Changes to a nanobody against a TOBE domain-containing protein

The target was a TOBE domain-containing protein from unclassified Zunongwangia.

Target sequence: MNTLKGEISAIHSSGSLSMLSILVKGLQLKVIVVETPETASYLRTGKEINLLFKETEVILACGPFSAISIENRIPGTIIKILQGELLSEIKISTLQGEITAVIANTAIEELQLSKNTEVIVMVKSNEIMLSE

Starting nanobody, numbered sequentially along the chain: DVQLQASGGGSVQAGGSLRLSCVASQNISINDEMGWYRQVPGSQRERVALIQGDYTEYAGSVEGRFTISRDNAKNSIYLQMNNLKPEDSAVYYCRAFLKEFYWGQGTQVTVSS

A model of the two together, with the target as the first chain:
């Protein structure tokens, strides 16, 4: 489980959904929750909060790519690859913290990922959970 | 297309100082990550310093000697390099992250013993 610590900087609610902007060391991340300020007291601007997301929900991009709908993009450098049989753990250093991705070995080979490769860490706003 | 122009490289004796500059061709937000990287021939490019908002990060080998700074009014970042060592000799590149990576042209830094 990846964990980043940030501060809620904006809340936009519609129905039972809220889109949060969360500031993490200068980077704005987007998180969607099925809660509102009326239903959850922690949903306040200025609140310190933990952002949690699974290693398996991390997408890595490198090189040129077409337009993509993923809003959360964190630049980083691969510092370690722990190879498994089908999947590998990739440790990525970012200004916001160390992030782990679990990536298929075939994708690692196709993208030629290695230590010191510059990558973009991507995670969907609905795959991030919050914890007080 | 974002263009980054790096300058300020040169030759200096060990213990000397240099200041690198990088100017972007378009407006860069304070929240856009900017940085300096360096490369020695035959090696991979390595991260030297990053800046995003008020946050900075340095490679361990340069911490305490190098300082990254930002002037948003001039769309610029700087790298002040003090107490230079021969192992700091490299081509230095600036990079911006604006939804994707943009790299500047390199500027050579050469430190003589």
């Amino acid at each position: 489980m990846n964990t980043l610590k940030g501060e809620i900087s904006a809340i936009h609610s519609s129905g039972s959904l809220s889109m949060l902007s969360i500031l993490v060391k200068g980077l704005q991340l987007k998180v969607i929750v099925v809660e509102t300020p009326e239903t959850a007291s922690y949903l306040r601007t200025g609140k310190e909060i933990n952002l949690l997301f699974k290693e398996t929900e991390v997408i890595l991009a490198c090189g040129p790519f077409s337009a993509i709908s993923i809003e959360n993009r964190i630049p980083g450098t691969i510092i370690k690859i722990l190879q498994g049989e089908l999947l590998s753990e990739i440790k990525i250093s970012t200004l916001q913290g160390e992030i782990t991705a679990v990536i298929a070995n075939t994708a690692i080979e196709e993208l030629q990922l290695s230590k010191n490769t510059e990558v973009i860490v991507m995670v969907k706003s609905n795959e991030i959970m919050l914890s007080e | 297309d974002v263009q980054l122009q790096a300058s300020g490289g040169g030759s200096v004796q060990a213990g000397g100082s240099l200041r690198l500059s990088c100017v972007a061709s378009q407006n860069i937000s304070i929240n856009d990550e900017m940085g300096w990287y360096r490369q020695v021939p035959g090696s991979q490019r390595e991260r030297v310093a990053l800046i995003q908002g008020d946050y900075t990060e340095y490679a361990g080998s340069v911490e305490g000697r190098f300082t990254i700074s930002r002037d948003n009014a001039k769309n610029s970042i700087y790298l002040q390099m003090n107490n230079l060592k021969p192992e700091d000799s490299a081509v230095y590149y600036c990079r911006a992250f604006l939804k994707e990576f943009y790299w500047g042209q390199g500027t050579q830094v050469t430190v003589s013993s």

All structures and binding effects here are model predictions, and experiments might show something different.

The first mutant, G53A in CDR2, increased predicted affinity and became the incumbent, the best design so far. The binder's Gly53 had made no steady contact, whereas the alanine just brushed target Gly26, and framework Arg47 gained a hydrogen bond to the backbone of target Ser93. Alanine restricts a backbone more than glycine does and may have steadied the loop, since so light a touch explained little.

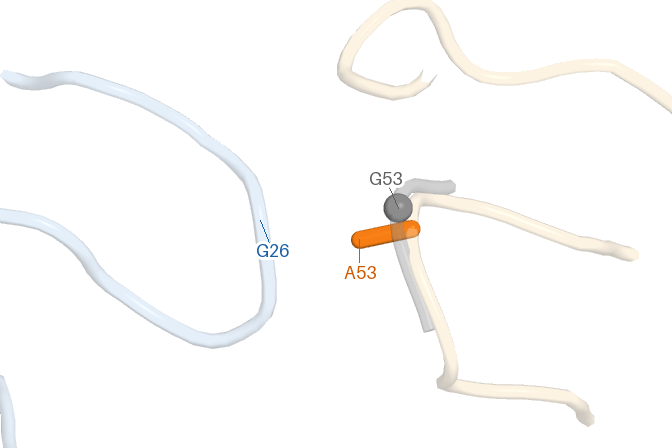
G53A is shown beside target Gly26, with the old side chain in gray, the new one in orange and the target in blue. Each close-up shows one of several predicted models, with close polar atoms joined by dashes; some don't hold up in repeat predictions, and the text doesn't count them.

K99W, in CDR3, was predicted to impair binding severely. Lys99 had made a backbone hydrogen bond with target Arg73, and the tryptophan lay against that arginine without the bond. Elsewhere, binder Asn31 left target Gly26 and Arg47 lost its new bond, while binder Glu33 and Glu57 met target Leu95. The bulky ring may have shifted how the whole nanobody sat.

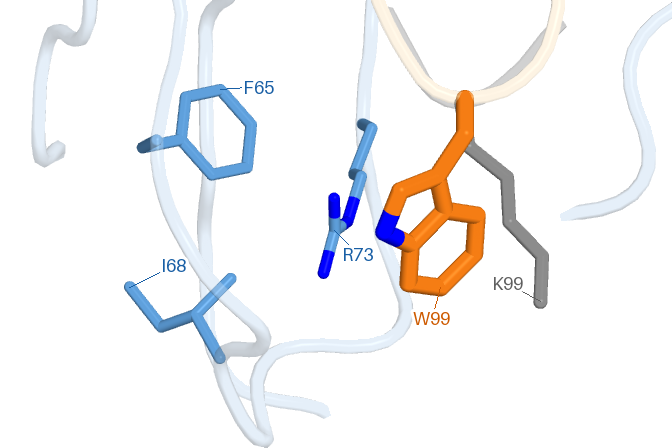
K99W is shown with target Phe65, Ile68 and Arg73.

With I30V in CDR1, predicted affinity was essentially unchanged, and the incumbent stayed. Neither isoleucine nor valine made steady contact with the target. The bond from binder Arg47 to the target's Ser93 backbone disappeared here too, which suggested that it counted for little by itself.

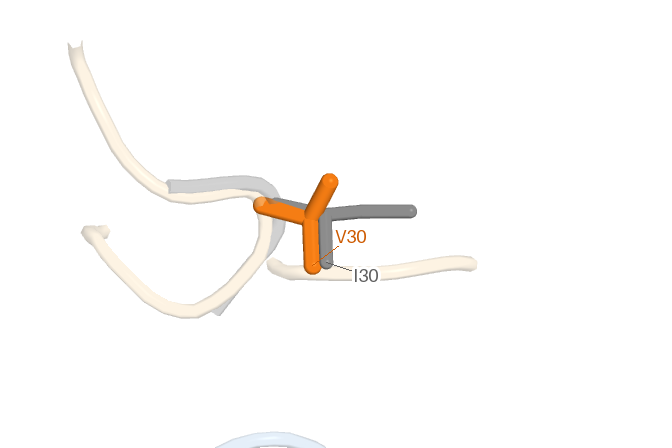
I30V is shown with no target residue near enough to draw.

The pair D32E and K99G was predicted to improve binding, and both changes were carried forward. Binder position 32 had no steady contact with either acid in place. Gly99 kept the backbone hydrogen bond to target Arg73, so that bond did not need the lysine side chain, although binder Arg47 again lost its bond to the Ser93 backbone. Removing a positive charge near an arginine could have helped, but no new contact explained the gain, and neither change could be credited separately.

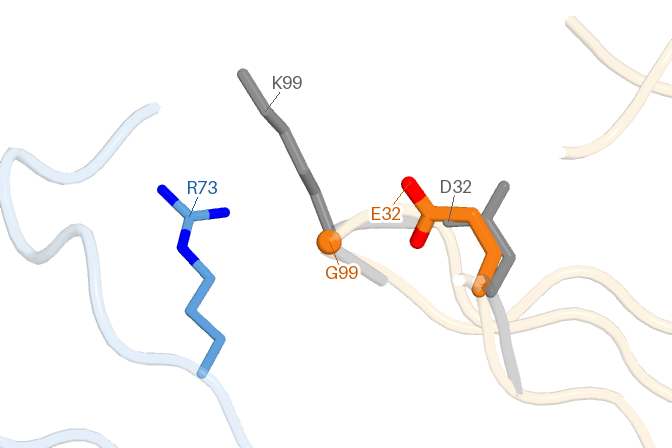
K99G and D32E are shown with target Arg73.

Predicted affinity fell sharply with F101R in CDR3. Phe101 had rested against target Pro75, Glu118, Val119 and Ile120, a largely nonpolar patch well suited to an aromatic ring. The arginine mutant could not be placed reliably on the target. Burying a charge there probably cost more than any attraction to Glu118 could repay.

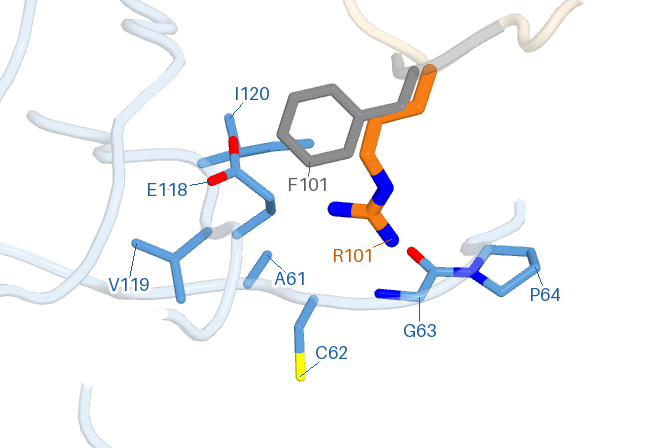
F101R is laid onto the incumbent's pose, near target residues including Cys62, Glu118, Val119 and Ile120.

R95A, also in CDR3, decreased predicted affinity. The binder's Arg95 had formed a salt bridge with target Glu118, and alanine made no steady contact in its place. Binder Tyr37 also lost its hydrogen bond to that glutamate, while binder Glu100 and Phe101 came away from target Phe65 and Val119, respectively. Binder Trp103 settled against Glu118 and Arg47 regained its backbone bond, but these apparently could not replace the charge pair and its surrounding contacts.

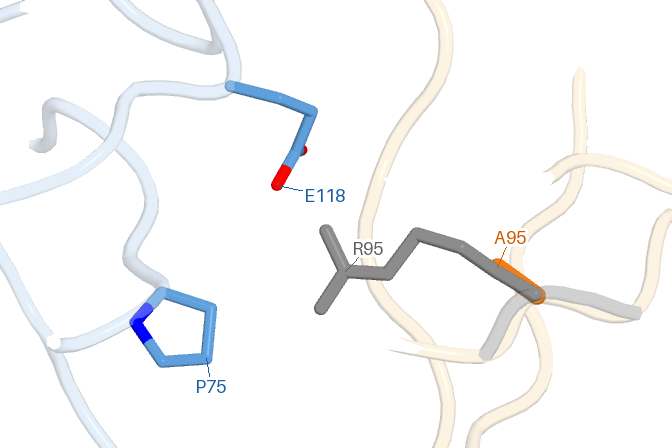
R95A is shown with target Pro75 and Glu118.

The CDR2 change L50K was predicted to impair binding. Leucine and lysine both lay against target Leu95, but lysine brought a charged tip to a hydrophobic contact, probably a poorer match. Binder Tyr55 lost its contact with Leu95 as Glu33 gained one, and binder Glu57 replaced Arg47 as a hydrogen-bond partner of target Ser93.

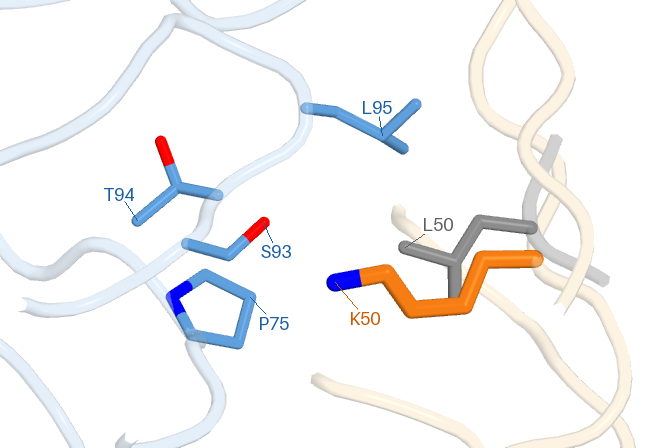
L50K is shown with target Pro75, Ser93, Thr94 and Leu95.

E57L, in the same loop, increased predicted affinity and joined the incumbent. Glu57 had only grazed target Ser93, Thr94 and Leu95, whereas the leucine packed against Leu95, alongside binder Leu50 and Tyr55. Binder Arg47 also recovered its bond to the Ser93 backbone. The likely benefit was that a nonpolar side chain had replaced a poorly used charge beside a hydrophobic target residue.

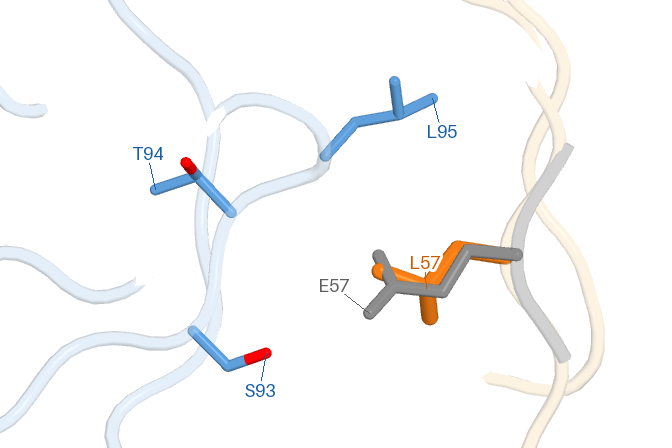
E57L is shown with target Ser93, Thr94 and Leu95.

L50F caused a large decrease in predicted affinity. Binder Leu50 had sat against target Leu95, and with phenylalanine no dependable binding arrangement emerged. Taken with the lysine result, this suggested that the site needed both nonpolar character and the right shape, and that a rigid ring was too much to accommodate.

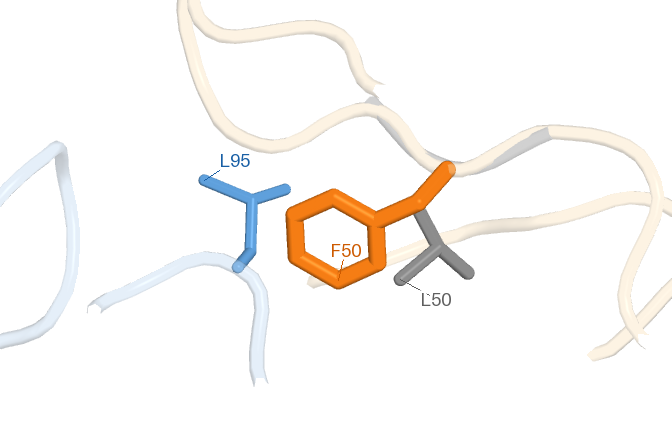
L50F is superimposed on the incumbent's pose beside target Leu95.

Together, Y55S and R95L were predicted to impair binding greatly. Binder Tyr55 had lain against target Lys25 and Leu95, which the short serine scarcely reached. The leucine at binder position 95 gave up the salt bridge to target Glu118 and found no steady contact. Binder Gln52 picked up a contact with target Leu95, but two separate parts of the interface had been thinned, and this mutant alone could not apportion the damage.

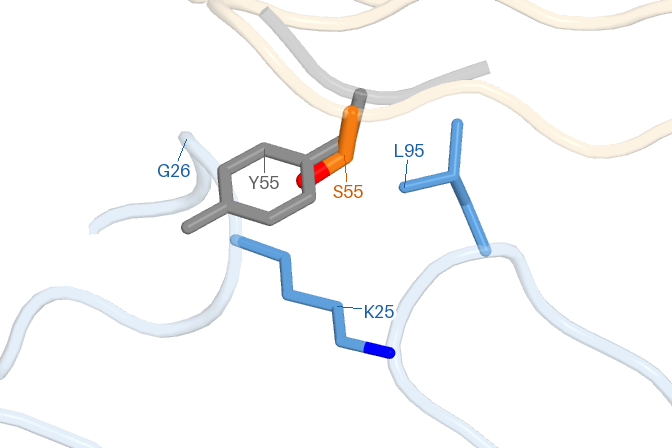
Y55S is shown with target Lys25, Gly26 and Leu95.

Predicted affinity decreased with F101Y. The tyrosine kept the ring's contacts with target Pro75, Glu118, Val119 and Ile120, and added hydrogen bonds to the backbone of target Gly76 and Val119. However, the salt bridge between binder Arg95 and Glu118 was lost. Fitting the hydroxyl may have disturbed that pair, and bonds made by a buried polar group often do little more than repay its removal from water.

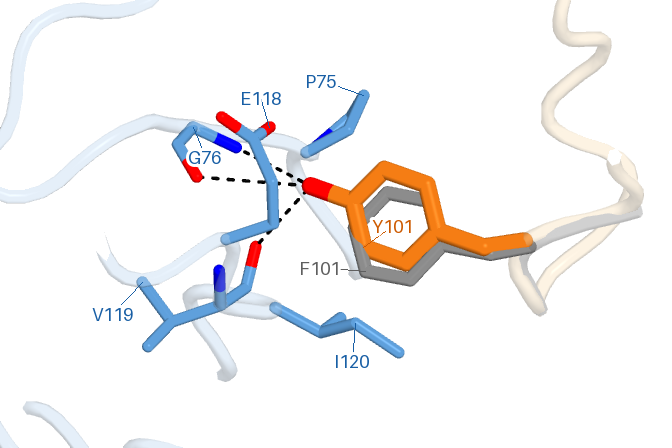
F101Y is shown with target Pro75, Gly76, Glu118, Val119 and Ile120.

F101K was predicted to impair binding severely. As with arginine, the complex was too uncertain for its contacts to be read. Both flexible, positive side chains had fared much worse than tyrosine, consistent with the target patch around Pro75 and Ile120 preferring an uncharged ring.

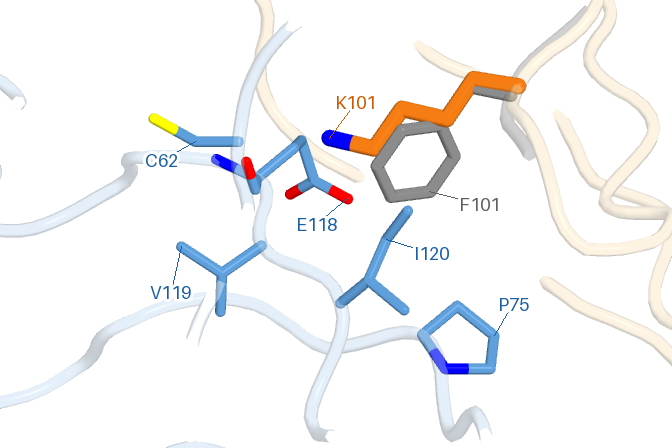
F101K is laid onto the incumbent's pose with target Cys62, Pro75, Glu118, Val119 and Ile120.

On its own, R95L decreased predicted affinity. The salt bridge to target Glu118 was again lost, the new leucine made no steady contact, and binder Gln52 again met target Leu95. Since alanine had also fallen short, nonpolar residues seemed poor substitutes for the charge. The penalty was smaller than when Y55S accompanied this change, implying that binder Tyr55 made a contribution of its own.

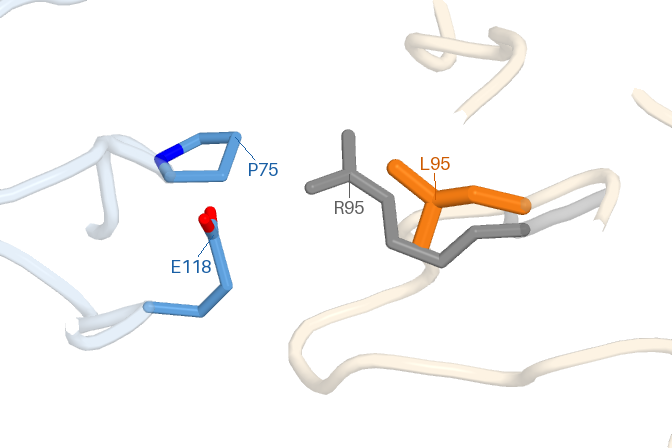
R95L is shown with target Pro75 and Glu118.

With E33P in CDR1, predicted affinity dropped steeply. Glu33 had rested on target Pro75, and the mutant had no trustworthy placement. Proline removes a backbone NH and restricts the chain's geometry, so it may have distorted the binder locally as well as altering that contact.

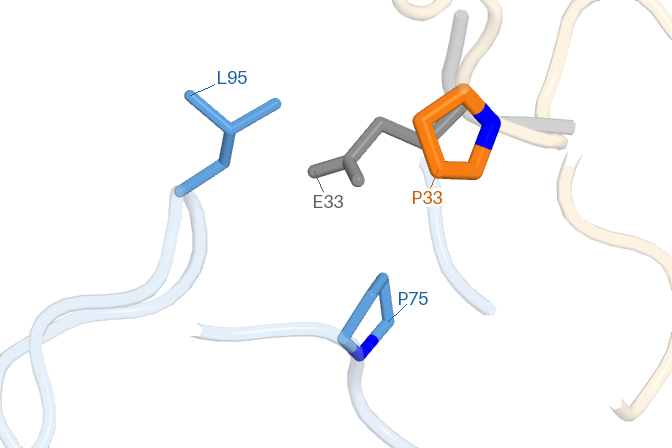
E33P is shown with target Pro75 and Leu95.

Q52W, in CDR2, was predicted to impair binding greatly. Gln52 had fitted against target Gly26 and Leu27 while hydrogen bonding to target Gln96. With tryptophan the binding mode was uncertain. The indole was probably too large for that space and unable to reproduce the amide's bond.

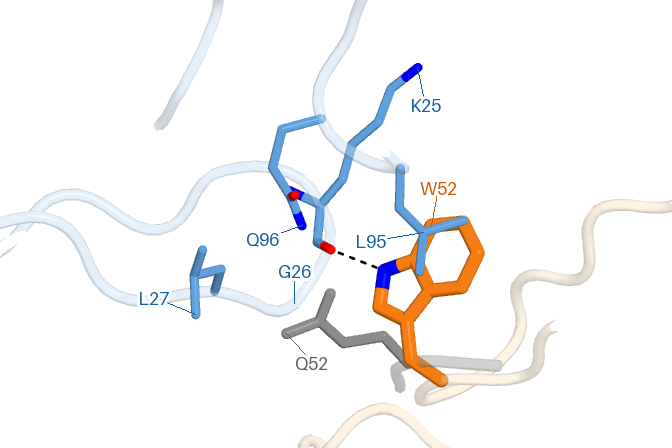
Q52W is shown with target Lys25, Gly26, Leu27, Leu95 and Gln96.

E100Q, in CDR3, left predicted affinity about level and was not kept. Both side chains lay against target Phe65, and glutamine added a hydrogen bond to its backbone. Neither the charge nor the extra bond appeared to matter much at this position.

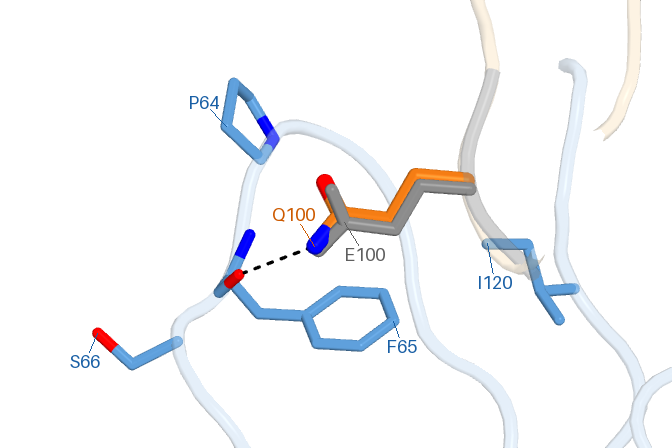
E100Q is shown with target Pro64, Phe65, Ser66 and Ile120.

Combining E33D with Y55R decreased predicted affinity sharply. Asp33 kept the contact with target Pro75. Arg55 still touched target Lys25, but set two positive charges close together and lacked the tyrosine's contact with target Leu95. Binder Leu57 also left Leu95, binder Gln52 traded target Leu27 for Leu95, and framework Gln44 gained a hydrogen bond to target Ser114. Repulsion and disrupted hydrophobic packing were plausible causes, though neither change was tested alone.

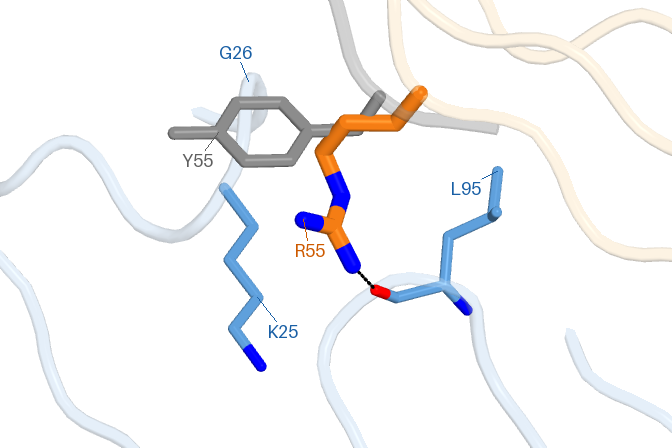
Y55R is shown with target Lys25, Gly26 and Leu95.

The best design overall carried G53A, D32E, K99G and E57L. Its predicted affinity was far higher than that of the starting nanobody, and its interface was modelled with confidence.

Final sequence: DVQLQASGGGSVQAGGSLRLSCVASQNISINEEMGWYRQVPGSQRERVALIQADYTLYAGSVEGRFTISRDNAKNSIYLQMNNLKPEDSAVYYCRAFLGEFYWGQGTQVTVSS

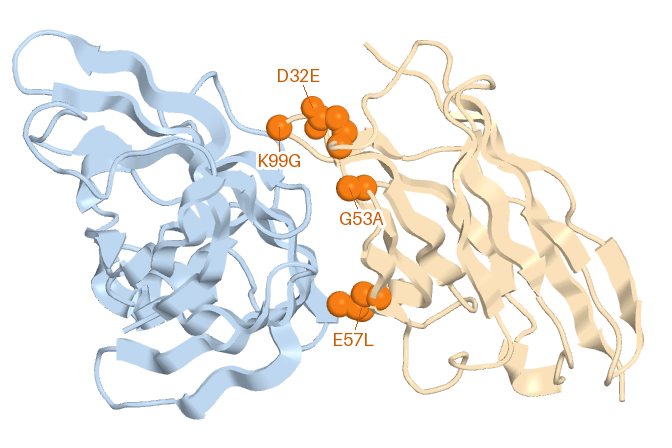
The whole final complex is shown with the target in pale blue, the binder in pale orange and the side chains that differ from the start as orange spheres.

The predictions favored a binder that covered two nonpolar areas of this target and paired with Glu118. On the patch around target Pro75 and Ile120, they favored phenylalanine at binder position 101, accompanied by Phe97, which was never varied, and by Glu33 on Pro75. Around target Leu95, they favored leucines at binder positions 50 and 57 and tyrosine at 55. Target Glu118 was best served by the positive charge of binder Arg95, with a hydrogen bond from Tyr37. Glutamine suited binder position 52, where it reached target Gln96, and glycine sufficed at 99 for the backbone bond to target Arg73.

The predictions disfavored positive charge at binder positions 50 and 101, and possibly at 55 beside target Lys25. They also went against bulky rings at 50, 52 and 99, proline at 33, and changes that broke the Glu118 salt bridge. Extra hydrogen bonds from positions 100 and 101 brought no predicted gain, whereas extending the nonpolar contact around target Leu95 with a leucine did.